A lone leucine sits on a strand among the arginines and histidines of this site on YhbY, a bacterial RNA-binding protein involved in ribosome assembly.

The target sequence is: MLTGKQRRHLRALAHPLHPLVHVGKGGIDDGLVAAVNQALTDHELIKVKVGEAAGVDRHEAAEAIAEKTSSAVAQVLGHTIVLYRPHPESPQITLPKAAANPAAEIAAGVPPDDDGDDDDDSAGA

The starting design, a 67-residue minibinder, is: DRSIFEEFMDELFDYMEEMQIPDEEIRQDLMRQFREDMEEAGGNEEEMREIFEEHKAQIESIAAEAQ

Computed backbone of the complex, before any changes:
Amino acid sequence: MLTGKQRRHLRALAHPLHPLVHVGKGGIDDGLVAAVNQALTDHELIKVKVGEAAGVDRHEAAEAIAEKTSSAVAQVLGHTIVLYRPHPESPQITLPKAAANPAAEIAAGVPPDDDGDDDDDSAGA
Amino acid sequence: DRSIFEEFMDELFDYMEEMQIPDEEIRQDLMRQFREDMEEAGGNEEEMREIFEEHKAQIESIAAEAQ
């Protein structure tokens, strides 16, 4: 799952993109899923446009597409959905380090290992 | 008194009105997105400011595309 920082980073990268895949009247069928999977493999970060004729809730569509393609939703904005799935062998997009990494951002200035040489125990009060 | 979170929400709402974002669904999505991002910031004021500036830039771009 993407963190807030990661979603914001992906949104900035996605901003200039044009939709590559469109959800039409057929909804989220096998053809759509295949097209999204191919686009994610080619680009890792894509926009999907939900057409007015699709007649689906755009938020539910985003969740369904993400589940069926094992991708993450970075944004739902109007009728546009931004999806992210890193290439398994050669990822191109670098995500910012997230607060979900417990070794890095649990508290300000915490080292990767707690080897006990932090000076917070000064004087021992 | 109002929290800094509520102040940012009001300011972004006012900015969206100023920029005349044309699509109601887009306006609702932007406010929901902003709220979600701010909640994940967990009260970190520096991160909340960064999020606010990012959203303002996005609103500016959306407004430009609507023209």

All structures here are computed, and every outcome is a prediction from the modelled interface rather than a measurement. Each candidate is made from, and compared with, the baseline, the best design so far. Residues belong to the binder unless identified as the target's.

How does p.Arg32Ala + p.Glu47Asp affect predicted affinity? There is no discernible effect, so the baseline stays. Ala32 on helix 2 gives up only a glancing contact with target His59. Asp47 on helix 3 loses a salt bridge to target Arg8, suggesting that this pairing is dispensable.

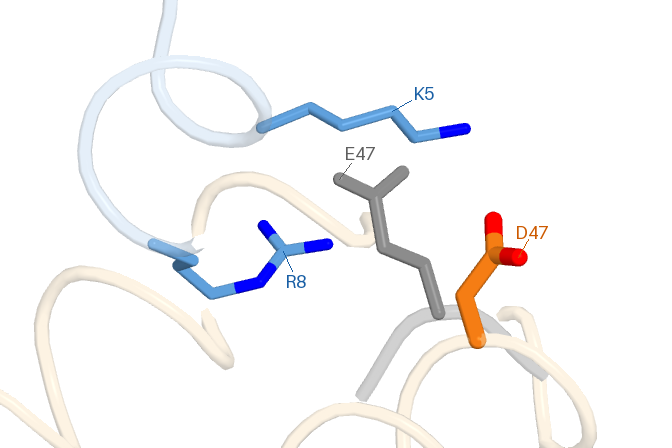
The p.Glu47Asp site, with the old side chain gray, the new one orange, and target Lys5 and Arg8 blue. Here and below, any dashes link polar atoms that lie close in one sampled model; some don't hold up in repeat predictions, and the text doesn't count them.

With p.Ser61Met + p.Ala66Gln, would you expect a stronger or weaker binder? Neither; predicted binding is comparable, and neither substitution is kept. Met61 rests against target His15 without serine's hydrogen bond, while position 66 makes no lasting contact.

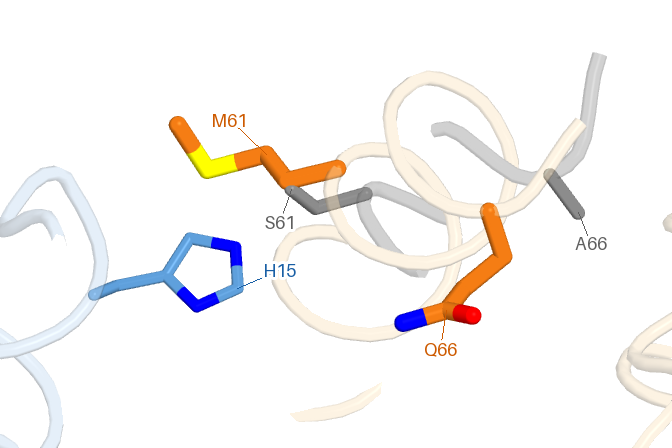
The p.Ser61Met + p.Ala66Gln sites with target His15.

Does p.Asp29Met + p.Arg32Phe + p.Gln33Lys + p.Glu40Asp make a weaker binder? Yes, far weaker in prediction, and it is discarded. No reliable bound arrangement emerges. Plausible causes include removing Asp29's salt bridge to target Arg58 and placing a positive lysine near target Arg11.

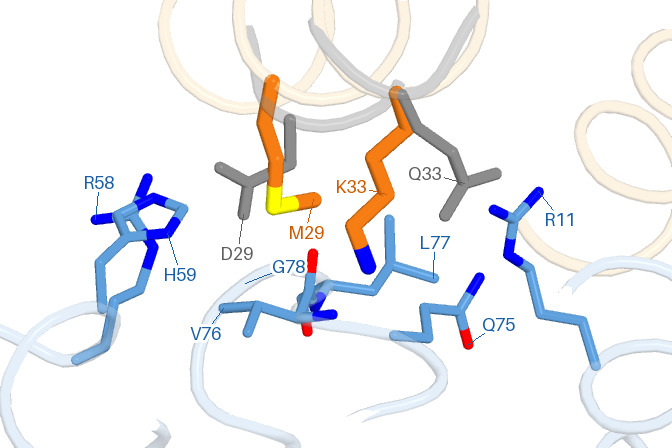
Substitutions p.Asp29Met + p.Gln33Lys overlaid on the earlier pose, with target Arg11, Arg58, Gln75 and Leu77.

How does p.Asp1Ser + p.Gln33Asp + p.Ser61Lys change binding? It boosts predicted binding and becomes the baseline. Asp33 turns a hydrogen bond with target Arg11 into a salt bridge and still bonds to target Gln75. Nearby, Asp37 gains bridges to target Arg7 and Arg8, though Glu47 loses its own. Lys61 lies against target His15, and Ser1 makes no steady contact. Better charge pairing probably helps, but no substitution is isolated.

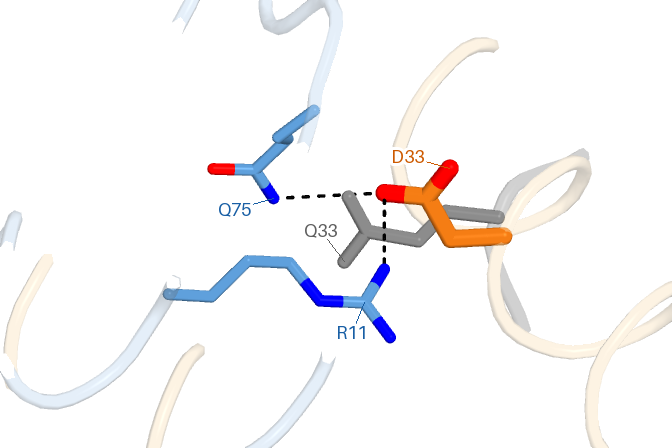
The p.Gln33Asp site with target Arg11 and Gln75.

Does p.Asp29Arg + p.Arg32Ser + p.Glu36Asp + p.His55Glu improve binding, or is it a liability? It is a severe predicted liability and is dropped. The binder cannot be placed with confidence. Reversing the charge at position 29 may repel target Arg58, although the other substitutions could contribute.

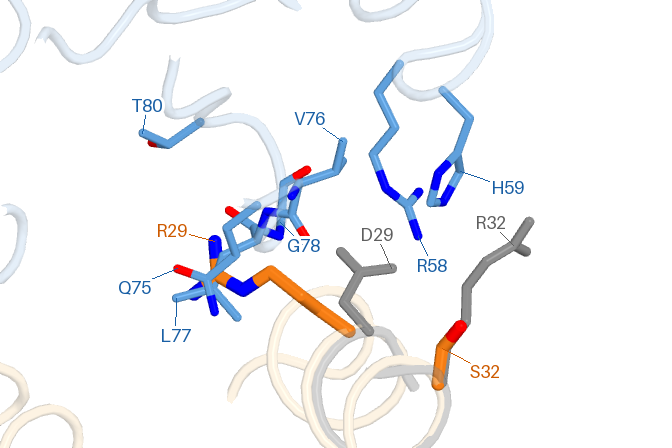
Substitutions p.Asp29Arg + p.Arg32Ser overlaid on the earlier pose, with target Arg58, His59 and Leu77.

What consequence does p.Asp33Asn + p.Gln58Phe + p.Lys61Leu + p.Glu65Asp have? Predicted binding weakens, so the baseline holds. Neutral Asn33 forfeits the salt bridge to target Arg11, while Leu61 and Asp65 still contact target His15. Phe58 adds packing against target His15, Gln75 and Leu77, apparently without compensating.

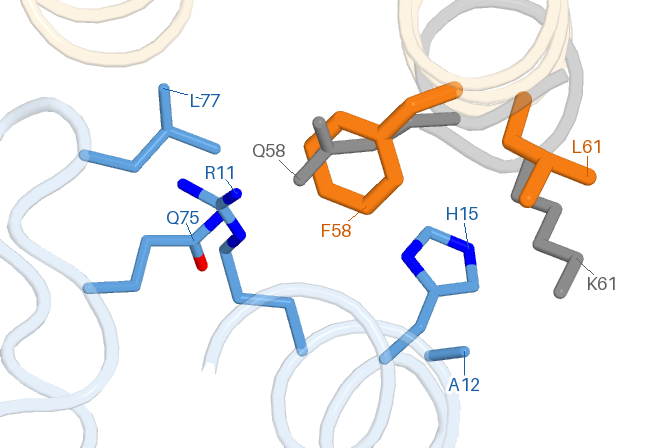
The p.Gln58Phe + p.Lys61Leu sites with target His15, Gln75 and Leu77.

What is the effect of p.Glu25Asp + p.Leu30Ile + p.Glu54Arg on affinity? Predicted affinity falls sharply, and the candidate is set aside. The binder shifts, and Arg54 meets target Ala12 instead of bridging to target Arg8. Asp25 keeps target Arg58 but loses target His79, while Ile30 still touches target Leu77. Charge reversal at 54 is a likely contributor.

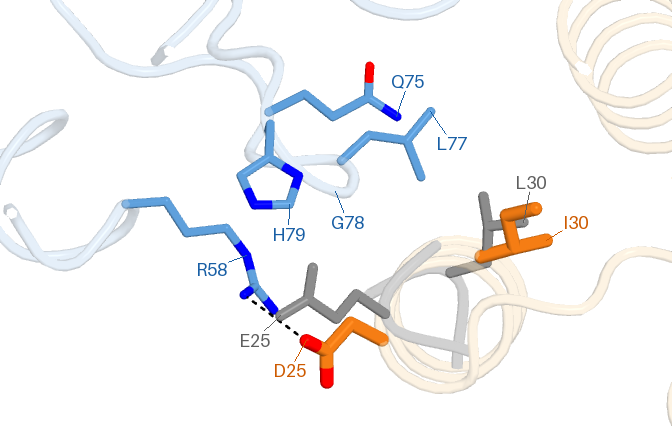
The p.Glu25Asp + p.Leu30Ile sites with target Arg58, Leu77 and His79.

Would p.Lys61Arg + p.Glu65Asn give a stronger or weaker binder? Neither, by prediction, and the baseline stays. Arg61 adds contact with target Ala12 while Asn65 lets go of target His15, possibly an even trade.

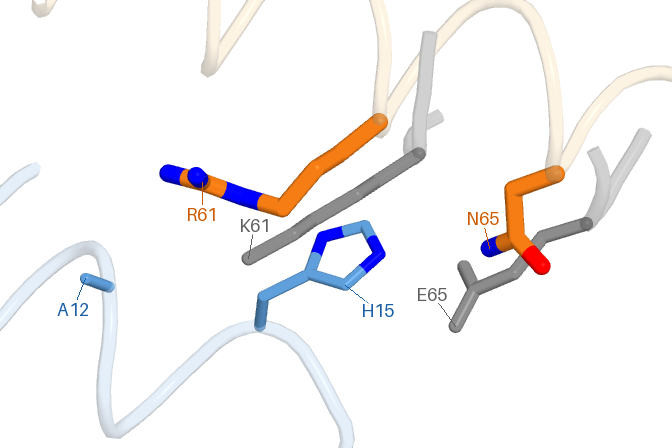
The p.Lys61Arg + p.Glu65Asn sites with target Ala12 and His15.

Does p.Glu54Ile + p.Ile62Trp weaken the binder? Yes, modelled binding is weaker, and the pair is dropped. Ile54 touches target Arg8 but cannot pair with its charge. Bulky Trp62 leans on target Leu77, which seemingly fails to offset that loss.

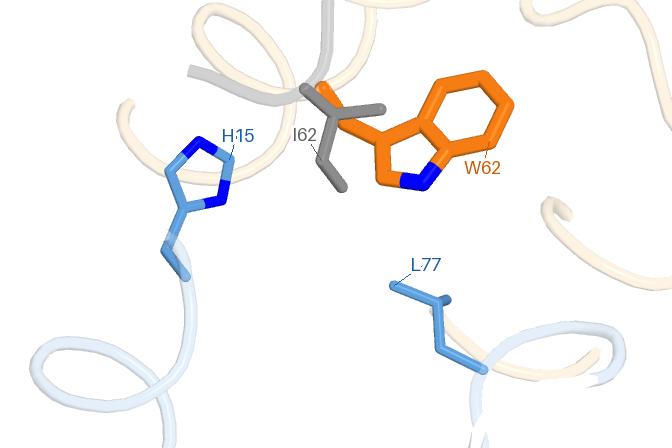
The p.Ile62Trp site with target His15 and Leu77.

What does p.Ser3Met + p.Asp10Ala + p.Glu54Asp + p.His55Asn do to binding? It boosts computed binding, and all four carry forward. The shorter Asp54 preserves the salt bridge to target Arg8, which Asn55 only grazes. Positions 3 and 10 on helix 1 have no stable partners. The contacts do not explain the gain.

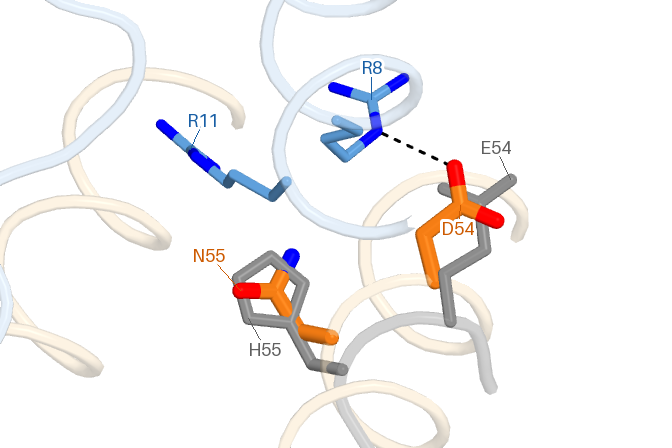
The p.Glu54Asp + p.His55Asn sites with target Arg8 and Arg11.

Is p.Arg32His + p.Glu40Gly + p.Asn55Asp + p.Lys61Gln an improvement or a liability? It is a predicted liability and is not kept. Gly40 loses both the bridge to target Arg7 and a hydrogen bond to the backbone of target Gly4, and may loosen its helix. His32 loses target His59, while contacts at 55 and 61 change little.

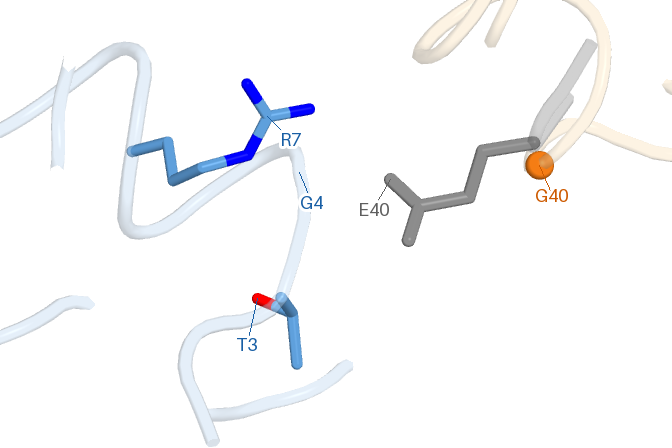
The p.Glu40Gly site with target Thr3, Gly4 and Arg7.

What follows from p.Glu45Pro + p.Ile51Val? Predicted binding strengthens, giving a new baseline. Val51 sits against target Arg8 as isoleucine does, and Pro45, also on helix 3, has no steady target partner. The reason is not evident from these contacts.

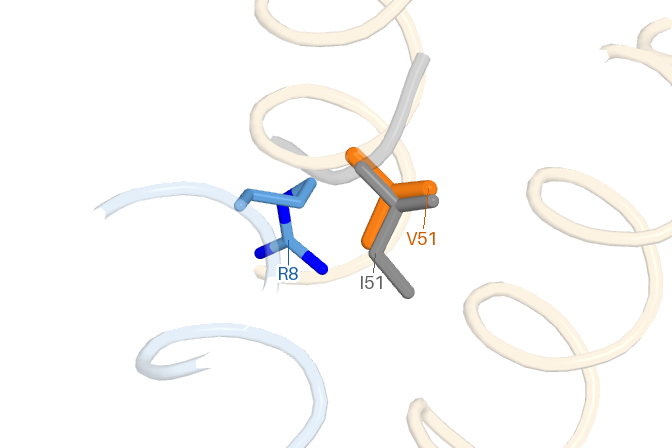
The p.Ile51Val site with target Arg8.

How does p.Ile4Leu + p.Asp14Asn affect affinity? No discernible effect is predicted, and the baseline stands. Neither helix 1 position engages the target steadily, before or after.

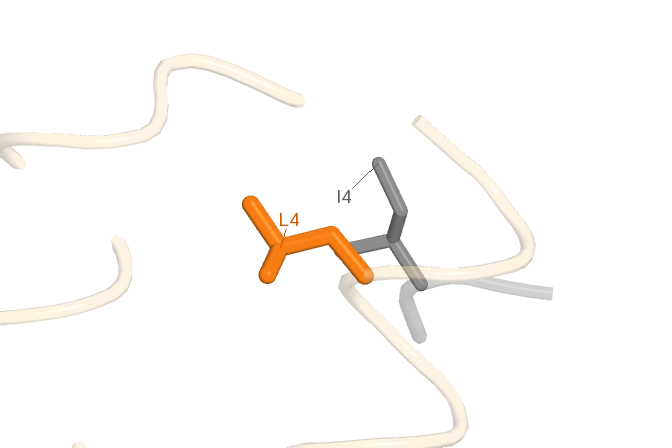
The p.Ile4Leu site, with no target residue near enough to draw.

Would you call the p.Arg32Asn + p.Asp37Tyr candidate stronger or weaker? Neither; it is comparable in prediction and is not adopted. Tyr37 trades salt bridges for packing against target Gly4, Arg7 and Arg8 and a hydrogen bond to target Arg11. That arginine loses its bridge to Asp33 but gains hydrogen bonds from helix 3, while Asn32 loses target His59. Gains and losses appear to balance.

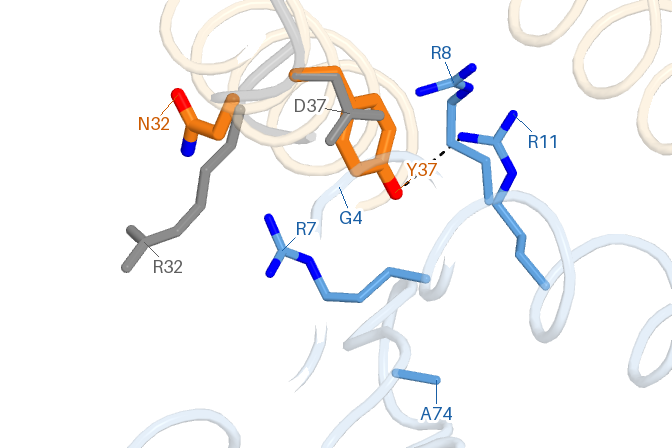
Substitutions p.Asp37Tyr + p.Arg32Asn, the old binder overlaid on the new pose, with target Gly4, Arg7, Arg8 and Arg11.

Does p.Glu25Asp + p.Asp29Glu + p.Glu40Asp + p.Asp54Ser make a weaker binder? Yes, a far weaker one by prediction, and it is rejected. Its placement is too uncertain to read contacts. Serine removes the charge facing target Arg8, and the other substitutions alter reach, which may matter even when charge is conserved.

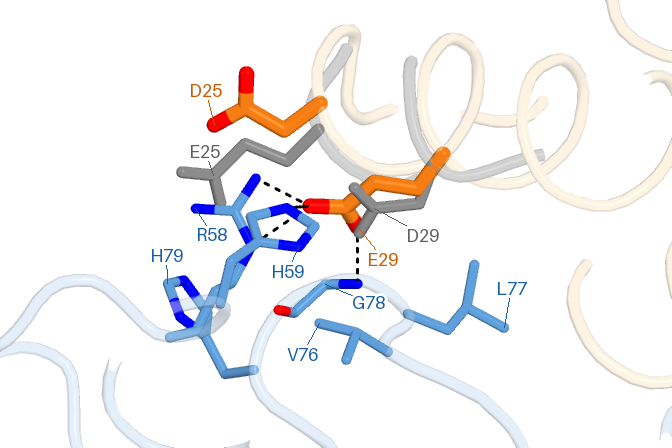
The p.Asp29Glu + p.Glu25Asp sites with target Arg58, His59, Leu77 and His79.

How does p.Ile4Leu + p.Glu25Asp + p.Glu36Arg change binding? It leaves predicted binding, and the baseline, as is. Asp25 retains the bridge to target Arg58, and Leu4 stays out of contact. Arg36 replaces a bridge to target Arg7 with packing against it, and the like charges seem tolerated here.

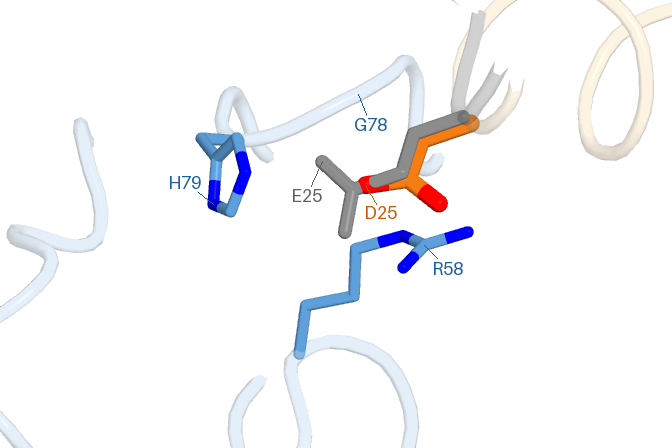
The p.Glu25Asp site with target Arg58, Gly78 and His79.

Does p.Gln28Asp + p.Arg32Leu + p.Val51Glu + p.Lys61Tyr help or hinder binding? It is a large predicted liability and is discarded. Glu51 gains a bridge to target Arg8, and Tyr61 stays against target His15. However, positions 28 and 32 disengage, Asp29 loses target His59 and Val76, and Asp33 loses packing with target Arg11. Disturbing helix 2 may outweigh the added bridge.

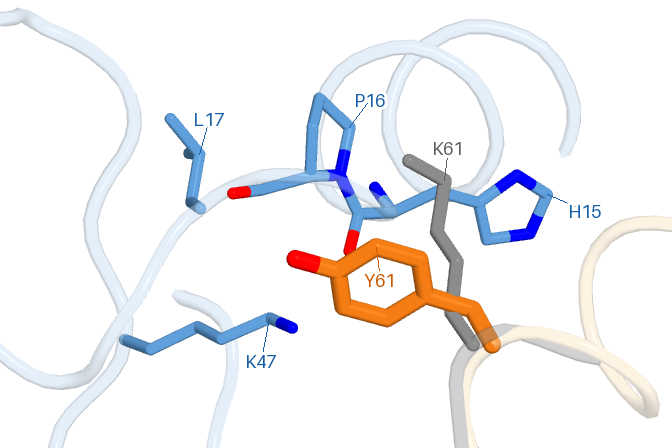
Substitution p.Lys61Tyr, the old binder overlaid on the new pose, with target His15, Pro16, Leu17 and Lys47.

What consequence does p.Ile4Leu + p.Glu6Arg + p.Glu36Arg + p.Glu65Asp have? Predicted binding strengthens, and this becomes the baseline. Asp65 keeps the hydrogen bond to target His15 with less packing, Arg36 again lies against target Arg7, and Leu4 and Arg6 make no lasting contact. Nothing in these contacts accounts for the improvement.

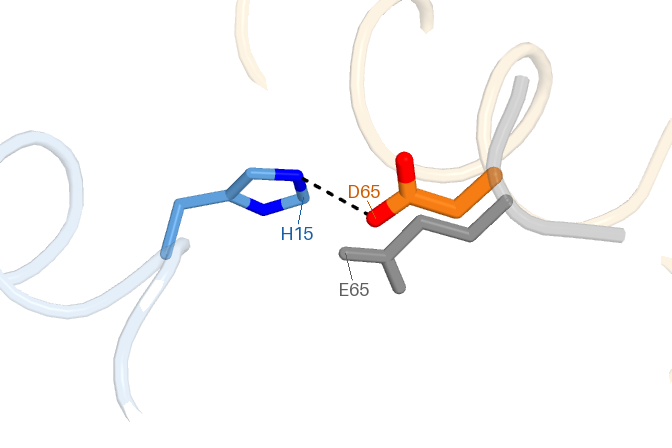
The p.Glu65Asp site with target His15.

What is the effect of p.Asp29Glu + p.Glu47Met + p.Glu50Gln + p.Asp65Pro on affinity? Predicted affinity drops steeply, so the baseline stays. The longer Glu29 still bridges to target Arg58 but loses hydrogen bonds to target His59 and Gly78. Gln50 gives up a bridge to target Lys5, and Met47 has no steady partner. Pro65 loses target His15 and may disrupt helix 3. Any of these losses could contribute.

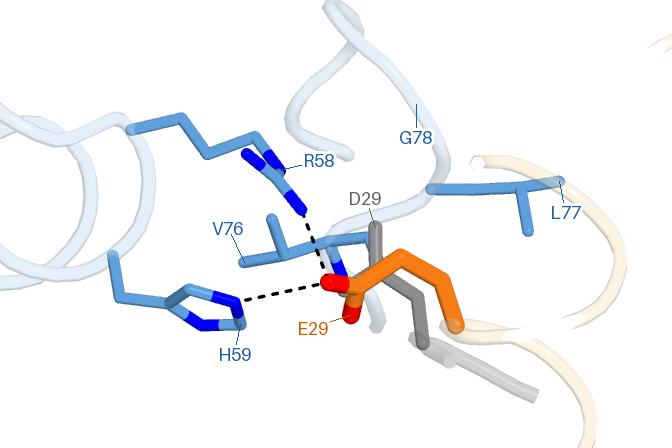
The p.Asp29Glu site with target Arg58, His59, Val76, Leu77 and Gly78.

The best design overall is the baseline reached with p.Ile4Leu + p.Glu6Arg + p.Glu36Arg + p.Glu65Asp, and it is predicted to bind far better than the start. Its sequence is: SRMLFREFMAELFDYMEEMQIPDEEIRQDLMRDFRRDMEEAGGNPEEMREVFEDNKAQIEKIAADAQ

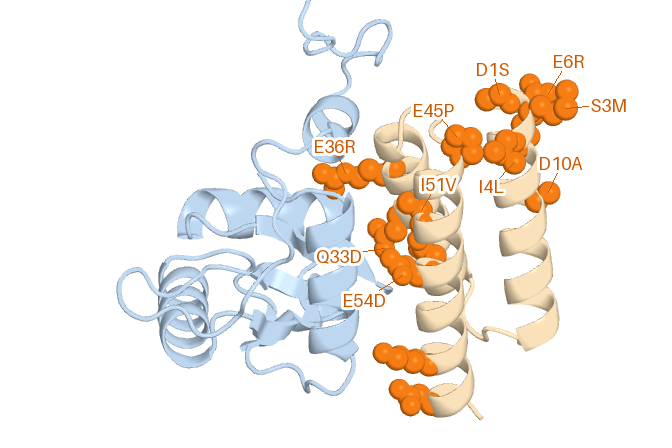
The final complex, with the target pale blue, the binder pale orange and side chains that differ from the start as orange spheres.

For this target, the predictions favor well-placed acids on helices 2 and 3. Asp29 appears central, bridging to target Arg58 and hydrogen bonding to target His59 and the backbone of target Gly78. Every candidate replacing it fares far worse, though none changes it alone. Asp33, Glu40 and an acid at 54 pair with target Arg11, Arg7 and Arg8 respectively. Asp37 reaches those same arginines, although tyrosine seems tolerated there, and either acid at 25 can meet target Arg58.

Around these charges, hydrophobic Ile26 and Leu30 cover target Leu77, Val51 rests against target Arg8, and the more permissive positions 61 and 65 meet target His15. The predictions argue against lengthening Asp29, removing or reversing the charges at 29, 33, 40 and 54, or adding bulk or salt bridges at the expense of these contacts.